Changes to a nanobody designed against a tail fiber assembly protein

The target is a tail fiber assembly protein from Enterobacterales.

Target sequence: KPHFVATFRAKADSEISWRQDAVDAGIATDEETSTLTQWKKYRVLLMRVDTSTAPDIEWPTPPAAQAR

Starting nanobody (VHH), numbered sequentially along the chain: QVQLQESGGGLVMTGGSLRLSCAVSGRTSSLLVVAWFRQAPGKEREFVSGMQLVVDASYSADSVKDRFTISRDKTKNTVYLQMNSLKPEDTAVYYCAAIERVESYRMGHPESYDYWGQGTQVTVSS

Folding the sequences together gives this model.
């Protein structure tokens, strides 16, 4: 359903944004860089989800819980 | 492993409300989804409502989406199903179930779920 895709994507955008800033500023840790790659992969997979199969939608799994 | 324990079932009149609880214990950090299924006598288990725990996004079957709400209390490791405007056709054993982290998942499929509770009976009388 559109609302659920938007919710998943908003989370991905949030997790990507600050990690991309850290990379761009040259202060990202190895973990932040690796996690950034995982969130970017996840966001791409979300864009590929076939929602026409509702209610039988196969969802990609987001990266594991993040430390804050 | 993970253990799931349902509570809150019972007998209620048509139009009434119940809140089911699912207490989640054990290695809970590995869980991706917690959901409710139900099974009426002679029928297959059917998806009721589920929650993806990373983003706290919920999804409910069309038959209940206007009447049932799934929620959770992270401090108690407990997931709830608030059931309003109950009908006799809601009579079933309600099961809490959980998906452990995997690459992809289908929330509405019982086969996707690694852990199941023992169930709690909900009976709606006319």
């Amino acid at each position: 359903k559109p609302h659920f895709v938007a919710t998943f994507r908003a989370k991905a955008d949030s997790e990507i944004s600050w990690r991309q800033d850290a990379v761009d500023a040259g202060i990202a840790t190895d973990e932040e860089t690796s996690t950034l790659t995982q969130w970017k992969k996840y966001r791409v997979l979300l864009m590929r989800v076939d929602t026409s199969t509702a209610p039988d939608i196969e969802w990609p799994t987001p990266p594991a819980a993040q430390a804050r | 492993q993970v253990q799931l324990q349902e509570s809150g079932g019972g007998l209620v009149m048509t139009g009434g409300s119940l809140r089911l609880s699912c207490a989640v214990s054990g290695r809970t950090s590995s869980l991706l989804v917690v959901a409710w299924f139900r099974q009426a006598p002679g029928k297959e288990r059917e998806f009721v409502s589920g929650m993806q725990l990373v983003v706290d996004a919920s999804y409910s079957a069309d038959s209940v989406k206007d009447r049932f709400t799934i929620s959770r209390d992270k401090t108690k490791n407990t997931v709830y199903l608030q059931m309003n405007s109950l009908k006799p056709e809601d009579t079933a054993v309600y099961y809490c179930a959980a998906i452990e982290r995997v690459e992809s998942y289908r929330m509405g499929h019982p086969e996707s779920y690694d852990y199941w509770g023992q169930g709690t009976q909900v009976t709606v009388s006319s």

All structures and binding effects here are model predictions, and experiments might show something different.

1. V102T, in the binder's CDR3, is predicted to leave binding about the same, so the starting design remains the incumbent, meaning the best so far. Valine and threonine both hydrogen bond to target T61 through their backbone. The side chains have nearly the same shape and neither supplies that bond, which probably explains why the added hydroxyl matters so little.

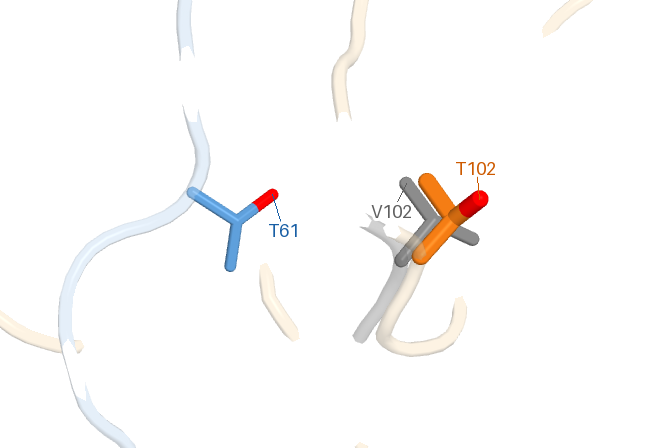
V102T beside target T61, with the old side chain gray, the new one orange and the target blue. Each close-up shows one of several predicted models, with close polar atoms joined by dashes; a bond that most other predictions lack is treated as absent in the text.

2. With R101S and S104G, both in CDR3, the design is predicted to bind more weakly. In the incumbent, binder R101 lies against target T61, P63 and A64 and hydrogen bonds to the P62 backbone, while binder S104 hydrogen bonds to target E58. Trimming both may remove too much support from the loop, but the variant cannot be placed reliably, so its contacts are unknown.

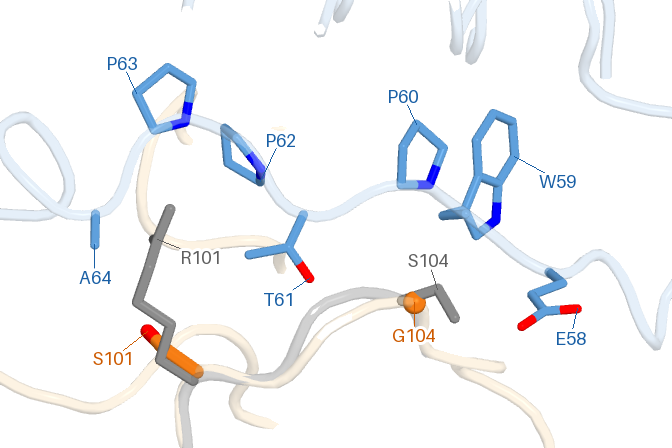
S104G and R101S along the target stretch from E58 to A64.

3. Combining S58I and Y59K in CDR2 with R101G gives no real change in predicted binding, and the incumbent stays. Binder position 58 only grazes target F4 either way. K59 keeps the tyrosine's contact with F4 and adds a hydrogen bond to the target P55 backbone. G101 gives up most of the arginine's contacts, and binder R106 loses its salt bridge to target D56. Gains and losses may cancel, or these contacts may simply be worth little.

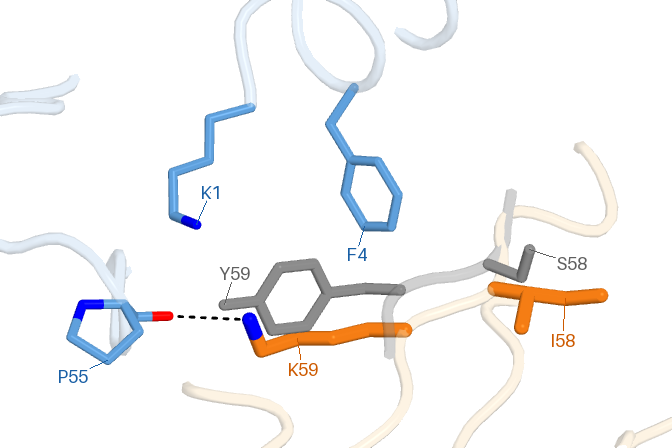
Y59K and S58I with target K1, F4 and P55.

4. L32N in CDR1, together with S104D and Y105W in CDR3, is expected to make a far weaker binder. No dependable complex emerges, so only the old contacts offer clues. Asparagine is more polar than the leucine that rested on target T61. Aspartate puts a negative charge where serine bonded to the acidic target E58. Tryptophan could crowd the spot where tyrosine lay against target W59 and paired with its backbone. Any of these might contribute.

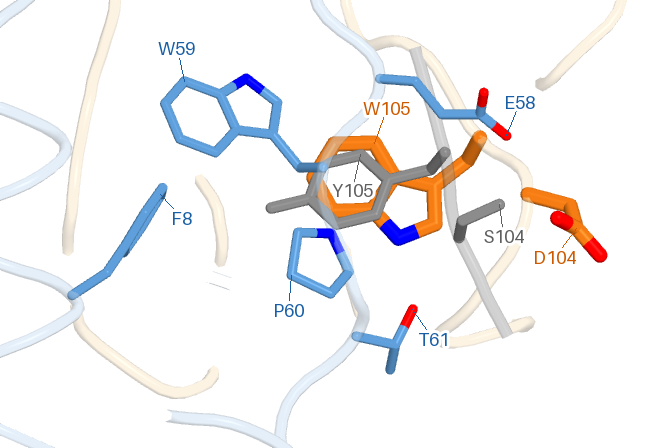
Y105W and S104D laid onto the earlier design's pose, with target F8 and E58 to T61.

5. The design carrying L32F, R101N and R106T is predicted to bind more weakly, and its position on the target is uncertain. The incumbent's R106, in CDR3, forms salt bridges with target D56 and E58, which a short, neutral threonine cannot do. That is a plausible cost, although the other changes also replace side chains that lean on target T61.

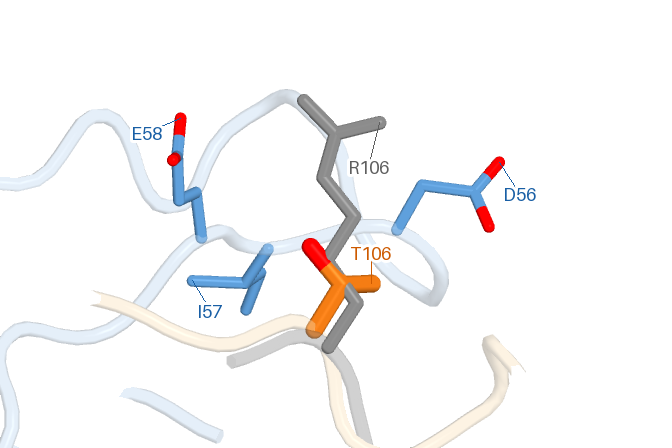
R106T next to target D56, I57 and E58.

6. With L32Q in CDR1 and Q52F in CDR2, the design is predicted to bind more tightly and becomes the incumbent. Binder Q52 contacted target F8 and P62, whereas F52 sits among target F4, F8 and W59. A phenyl ring likely suits this aromatic patch better than a polar amide does. Meanwhile, binder Q32 keeps the leucine's contact with target T61 and reaches P62, and binder V54 gains target F8 and K11. The changes arrive together, so neither can take sole credit.

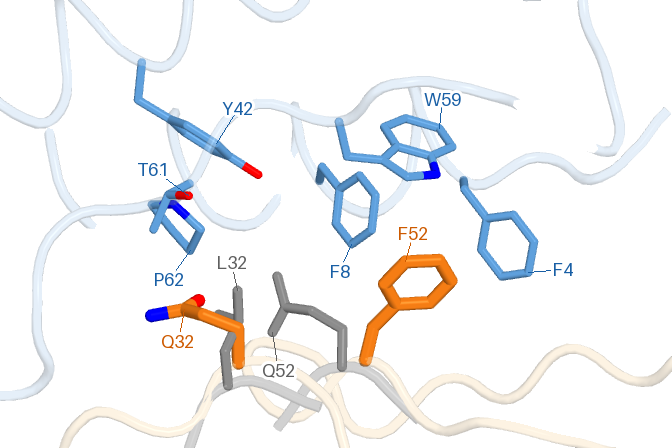
Q52F and L32Q with target F4, F8, Y42, W59, T61 and P62.

7. Adding Q32I, V54F and V102T is expected to give a stronger binder, and all three carry forward. I32 covers target T61 and P62 as glutamine did, but with a nonpolar side chain. F54, in CDR2, keeps the valine's contacts with target F8 and P62 and loses K11. T102 loses the backbone bond to target T61, while binder Y105 gains contact with target P60. Since V102T alone was neutral earlier, a better hydrophobic fit at 32 or 54 is the likelier explanation.

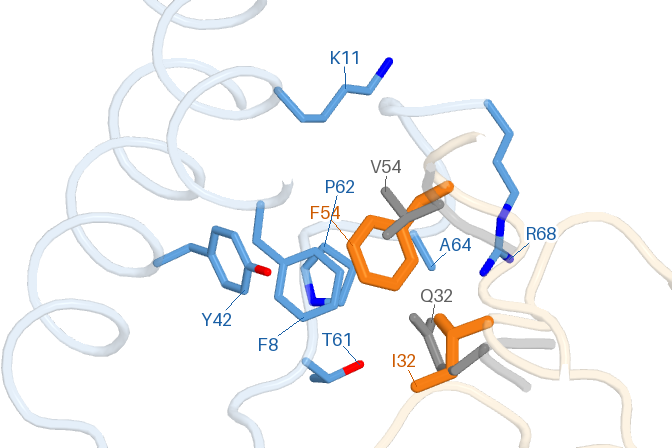
V54F and Q32I with target residues including F8, K11, T61 and P62.

8. S104G on its own is predicted to bind about as tightly as the incumbent and is not kept. Glycine loses the serine's hydrogen bond to target E58 and only brushes the nearby loop. The backbone pairing of binder E103 with target T61 also goes. The serine's bond therefore looks dispensable here. This casts some suspicion on R101S, or on the combination, in design 2, though the background has since changed.

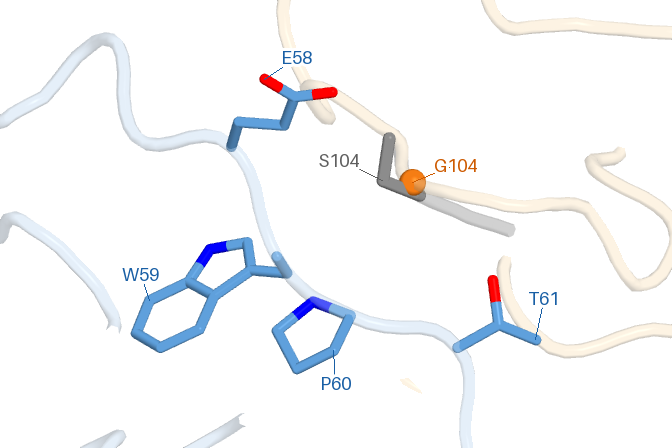
S104G facing target E58, W59, P60 and T61.

9. Shortening an acidic CDR3 side chain with E103D leaves predicted binding essentially unchanged, and the incumbent keeps its glutamate. Both residues pair with target T61 backbone to backbone, and the aspartate's backbone makes a further hydrogen bond to that residue. Side chain length probably matters little because the main chain does the work.

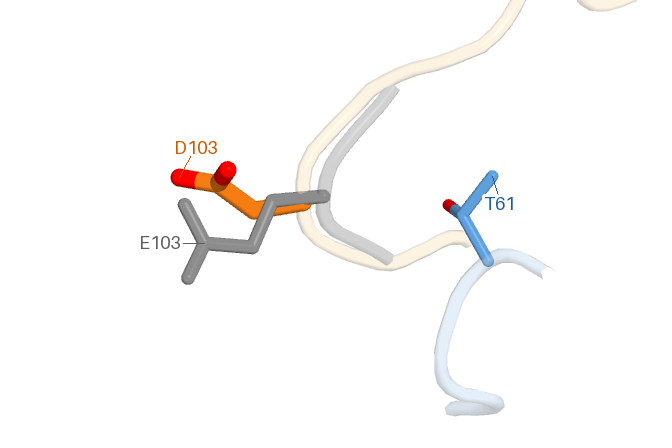
E103D beside target T61.

10. V55S in CDR2 plus R101K gives a design predicted to bind far more weakly. Binder V55 rests against target T7, F8 and K11 on a helix, whereas the smaller, polar serine reaches only F8. Lysine makes just glancing contact where arginine lay against target T61 and A64, and binder Y105 loses target P60. Since design 3 tolerated glycine at 101, lost nonpolar contact at 55 is a reasonable suspect, but it is not tested alone.

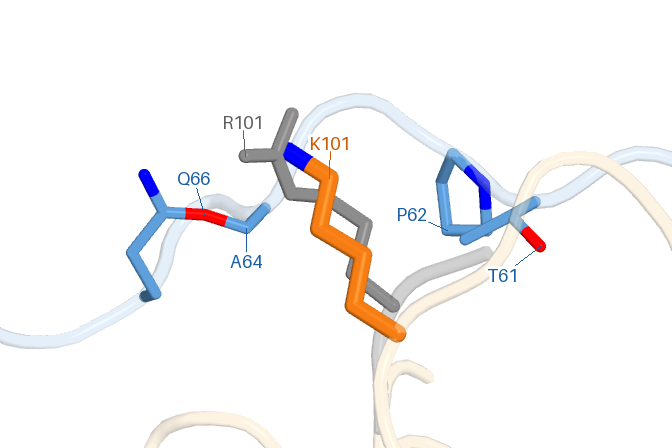
R101K with target T61, P62, A64 and Q66.

11. Together, S29Y, I32D and R106H are expected to make a weaker binder. Y29, in CDR1, only skims target A65, where serine had no lasting contact. D32 trades the isoleucine's fit against target T61 and P62 for a hydrogen bond to T61. H106 hydrogen bonds to target D56 and the I57 backbone but lacks the arginine's salt bridges. The new bonds, and wider contacts for binder F54, apparently do not repay the lost charge pairing and hydrophobic cover.

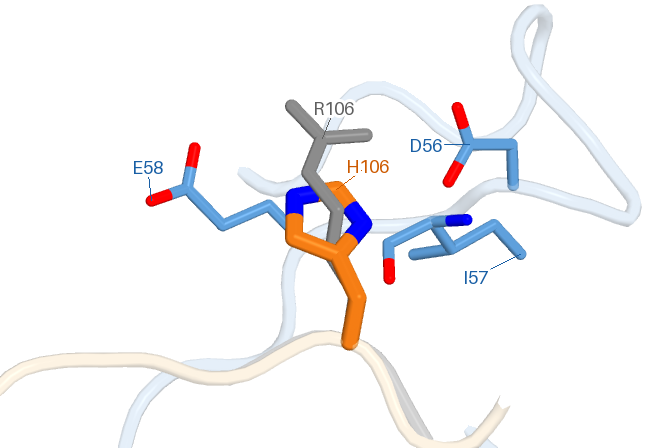
R106H with target D56, I57 and E58.

12. Introducing arginines through S58R and S104R makes no appreciable difference to predicted binding, so neither is kept. Binder position 58 still hardly reaches target F4. R104 lies against target E58 without the serine's hydrogen bond or a new salt bridge, and binder R106 loses its own bridge to E58. Extra positive charge near an acidic residue does not necessarily produce extra pairing.

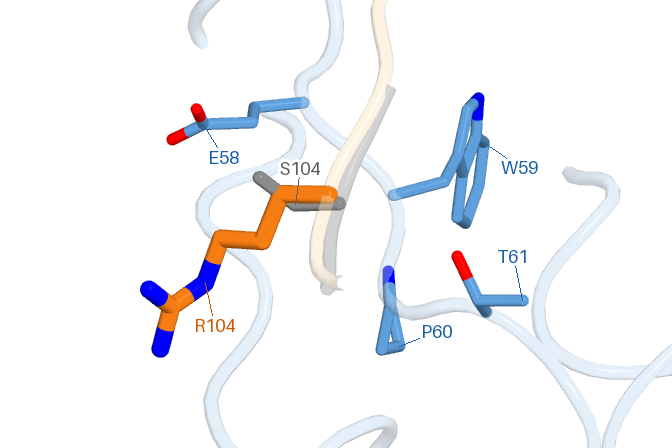
S104R alongside target E58, W59, P60 and T61.

13. The pair F52I and R106Y is predicted to bind more weakly than the incumbent. I52 still contacts target F4 and F8, though without an aromatic ring, and binder A57 loses touch with F4. Y106 spreads over target D56, I57 and E58 and hydrogen bonds to E58, but it cannot form salt bridges. Both positions stay in contact, so the cost may lie in the missing ring, the missing charge or both.

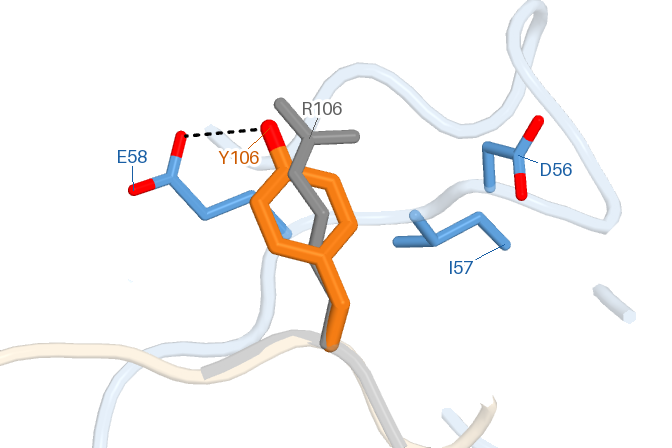
R106Y next to target D56, I57 and E58.

14. With F52L, T102L and Y105I, the design is expected to be a far weaker binder. Its placement is too uncertain to read contacts from. In the incumbent, Y105 lies on target W59 and P60 and pairs with the W59 backbone, F52 meets target F4 and F8, and T102 makes only faint contact. Losing the aromatic rings is a plausible cause, although the bulkier leucine at 102 cannot be excluded.

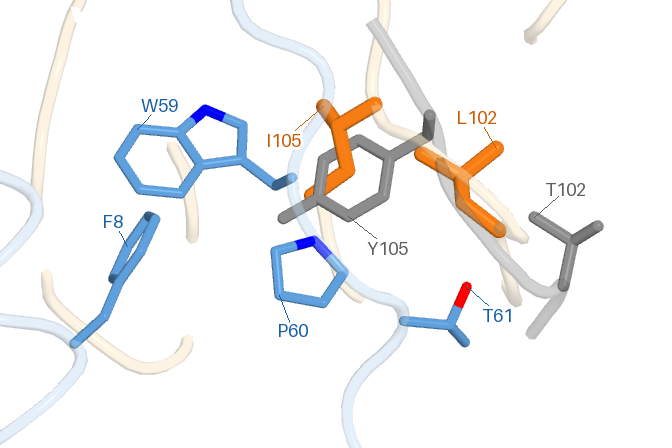
Y105I and T102L with target F8, W59, P60 and T61.

15. M107L, a single change in CDR3, gives a design predicted to bind more tightly, which takes over as the incumbent. Methionine had no persistent target contact, and leucine only brushes target I57, so the contacts do not explain the gain. The branched side chain might help settle the loop beside binder Y105 and R106, but that is conjecture.

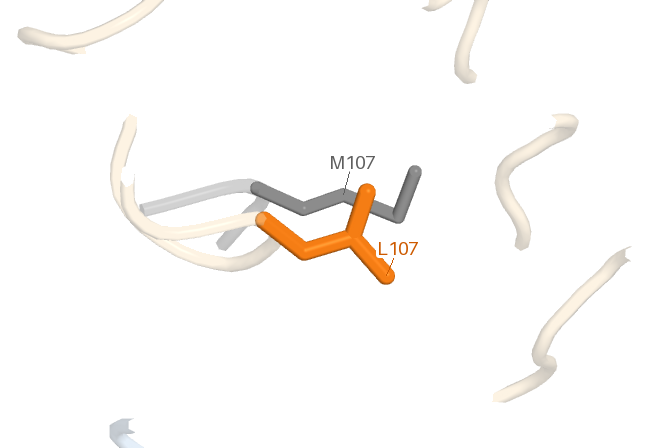
M107L, with no target residue near enough to be drawn.

16. At the same position, L107G is expected to make a weaker binder, so leucine stays. The light touch on target I57 disappears, while binder R101 gains contact with target T61 and hydrogen bonds to the P62 and P63 backbones. Added bonds evidently do not guarantee a better prediction. Glycine's flexibility may loosen CDR3, which would fit a role for residue 107 in shaping the loop.

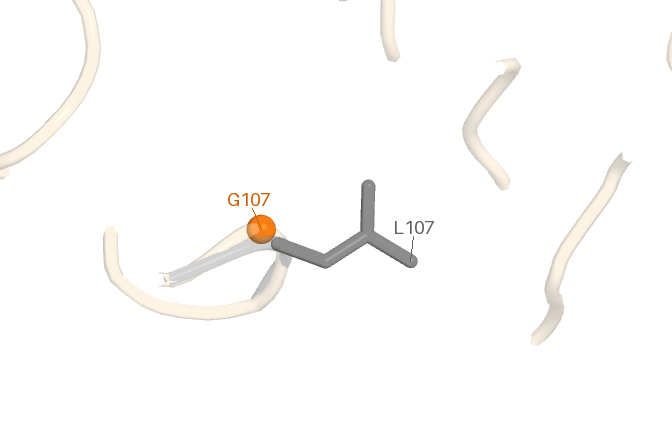
L107G, shown without target residues because none is close enough.

17. G108I, one residue further along CDR3, is predicted to bind about as tightly as the incumbent and is not adopted. Glycine had no regular contact, whereas isoleucine reaches target P55 and D56. The contacts do not show why this added surface brings no benefit.

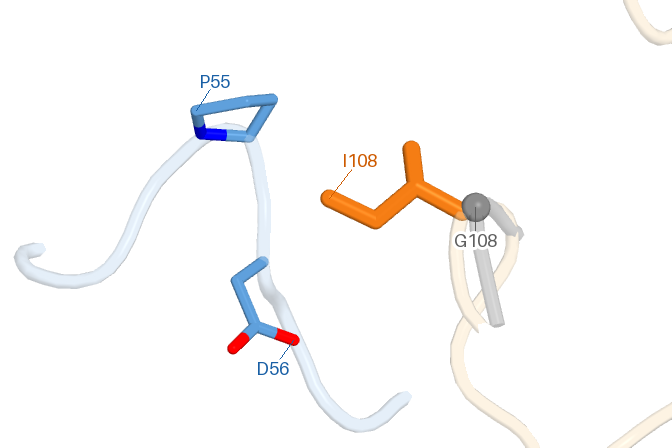
G108I beside target P55 and D56.

The best overall is design 15, which differs from the start by L32I, Q52F, V54F, V102T and M107L. It is predicted to bind far more tightly than the starting nanobody, with moderate confidence in the modelled interface.

Final sequence: QVQLQESGGGLVMTGGSLRLSCAVSGRTSSLIVVAWFRQAPGKEREFVSGMFLFVDASYSADSVKDRFTISRDKTKNTVYLQMNSLKPEDTAVYYCAAIERTESYRLGHPESYDYWGQGTQVTVSS

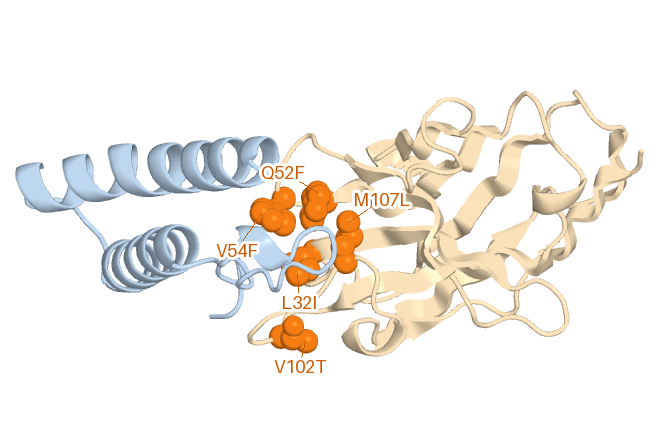
The whole final complex, with the target pale blue, the binder pale orange and side chains that differ from the start as orange spheres.

The predictions favor a binder that covers the target's helical face at F4, T7, F8 and K11 with nonpolar side chains. In CDR2, that means aromatic F52 and F54 and a compact V55, with A57 and Y59 also meeting target F4. Binder I32 extends this cover to target T61 and P62. The preferences at 32, 52, 54 and 55 come from combined changes, so their individual weights are uncertain.

Along the target loop from D56 to T61, the predictions favor CDR3 backbone pairing through binder residues 103 and 105, with tyrosine at 105 lying on target W59 and P60. Arginine at 106 supplies positive charge to target D56 and E58, and binder H109 hydrogen bonds to D56. Leucine is preferred to methionine or glycine at 107, despite little direct contact.

Binder positions 58, 102, 103, 104 and 108 each tolerate some substitution without predicted gain. The predictions argue against replacing Y105 or R106, swapping F52 for an aliphatic residue, or putting serine at 55 or aspartate at 32. Every design with one of those changes is expected to be a weaker binder, although each carries other changes too.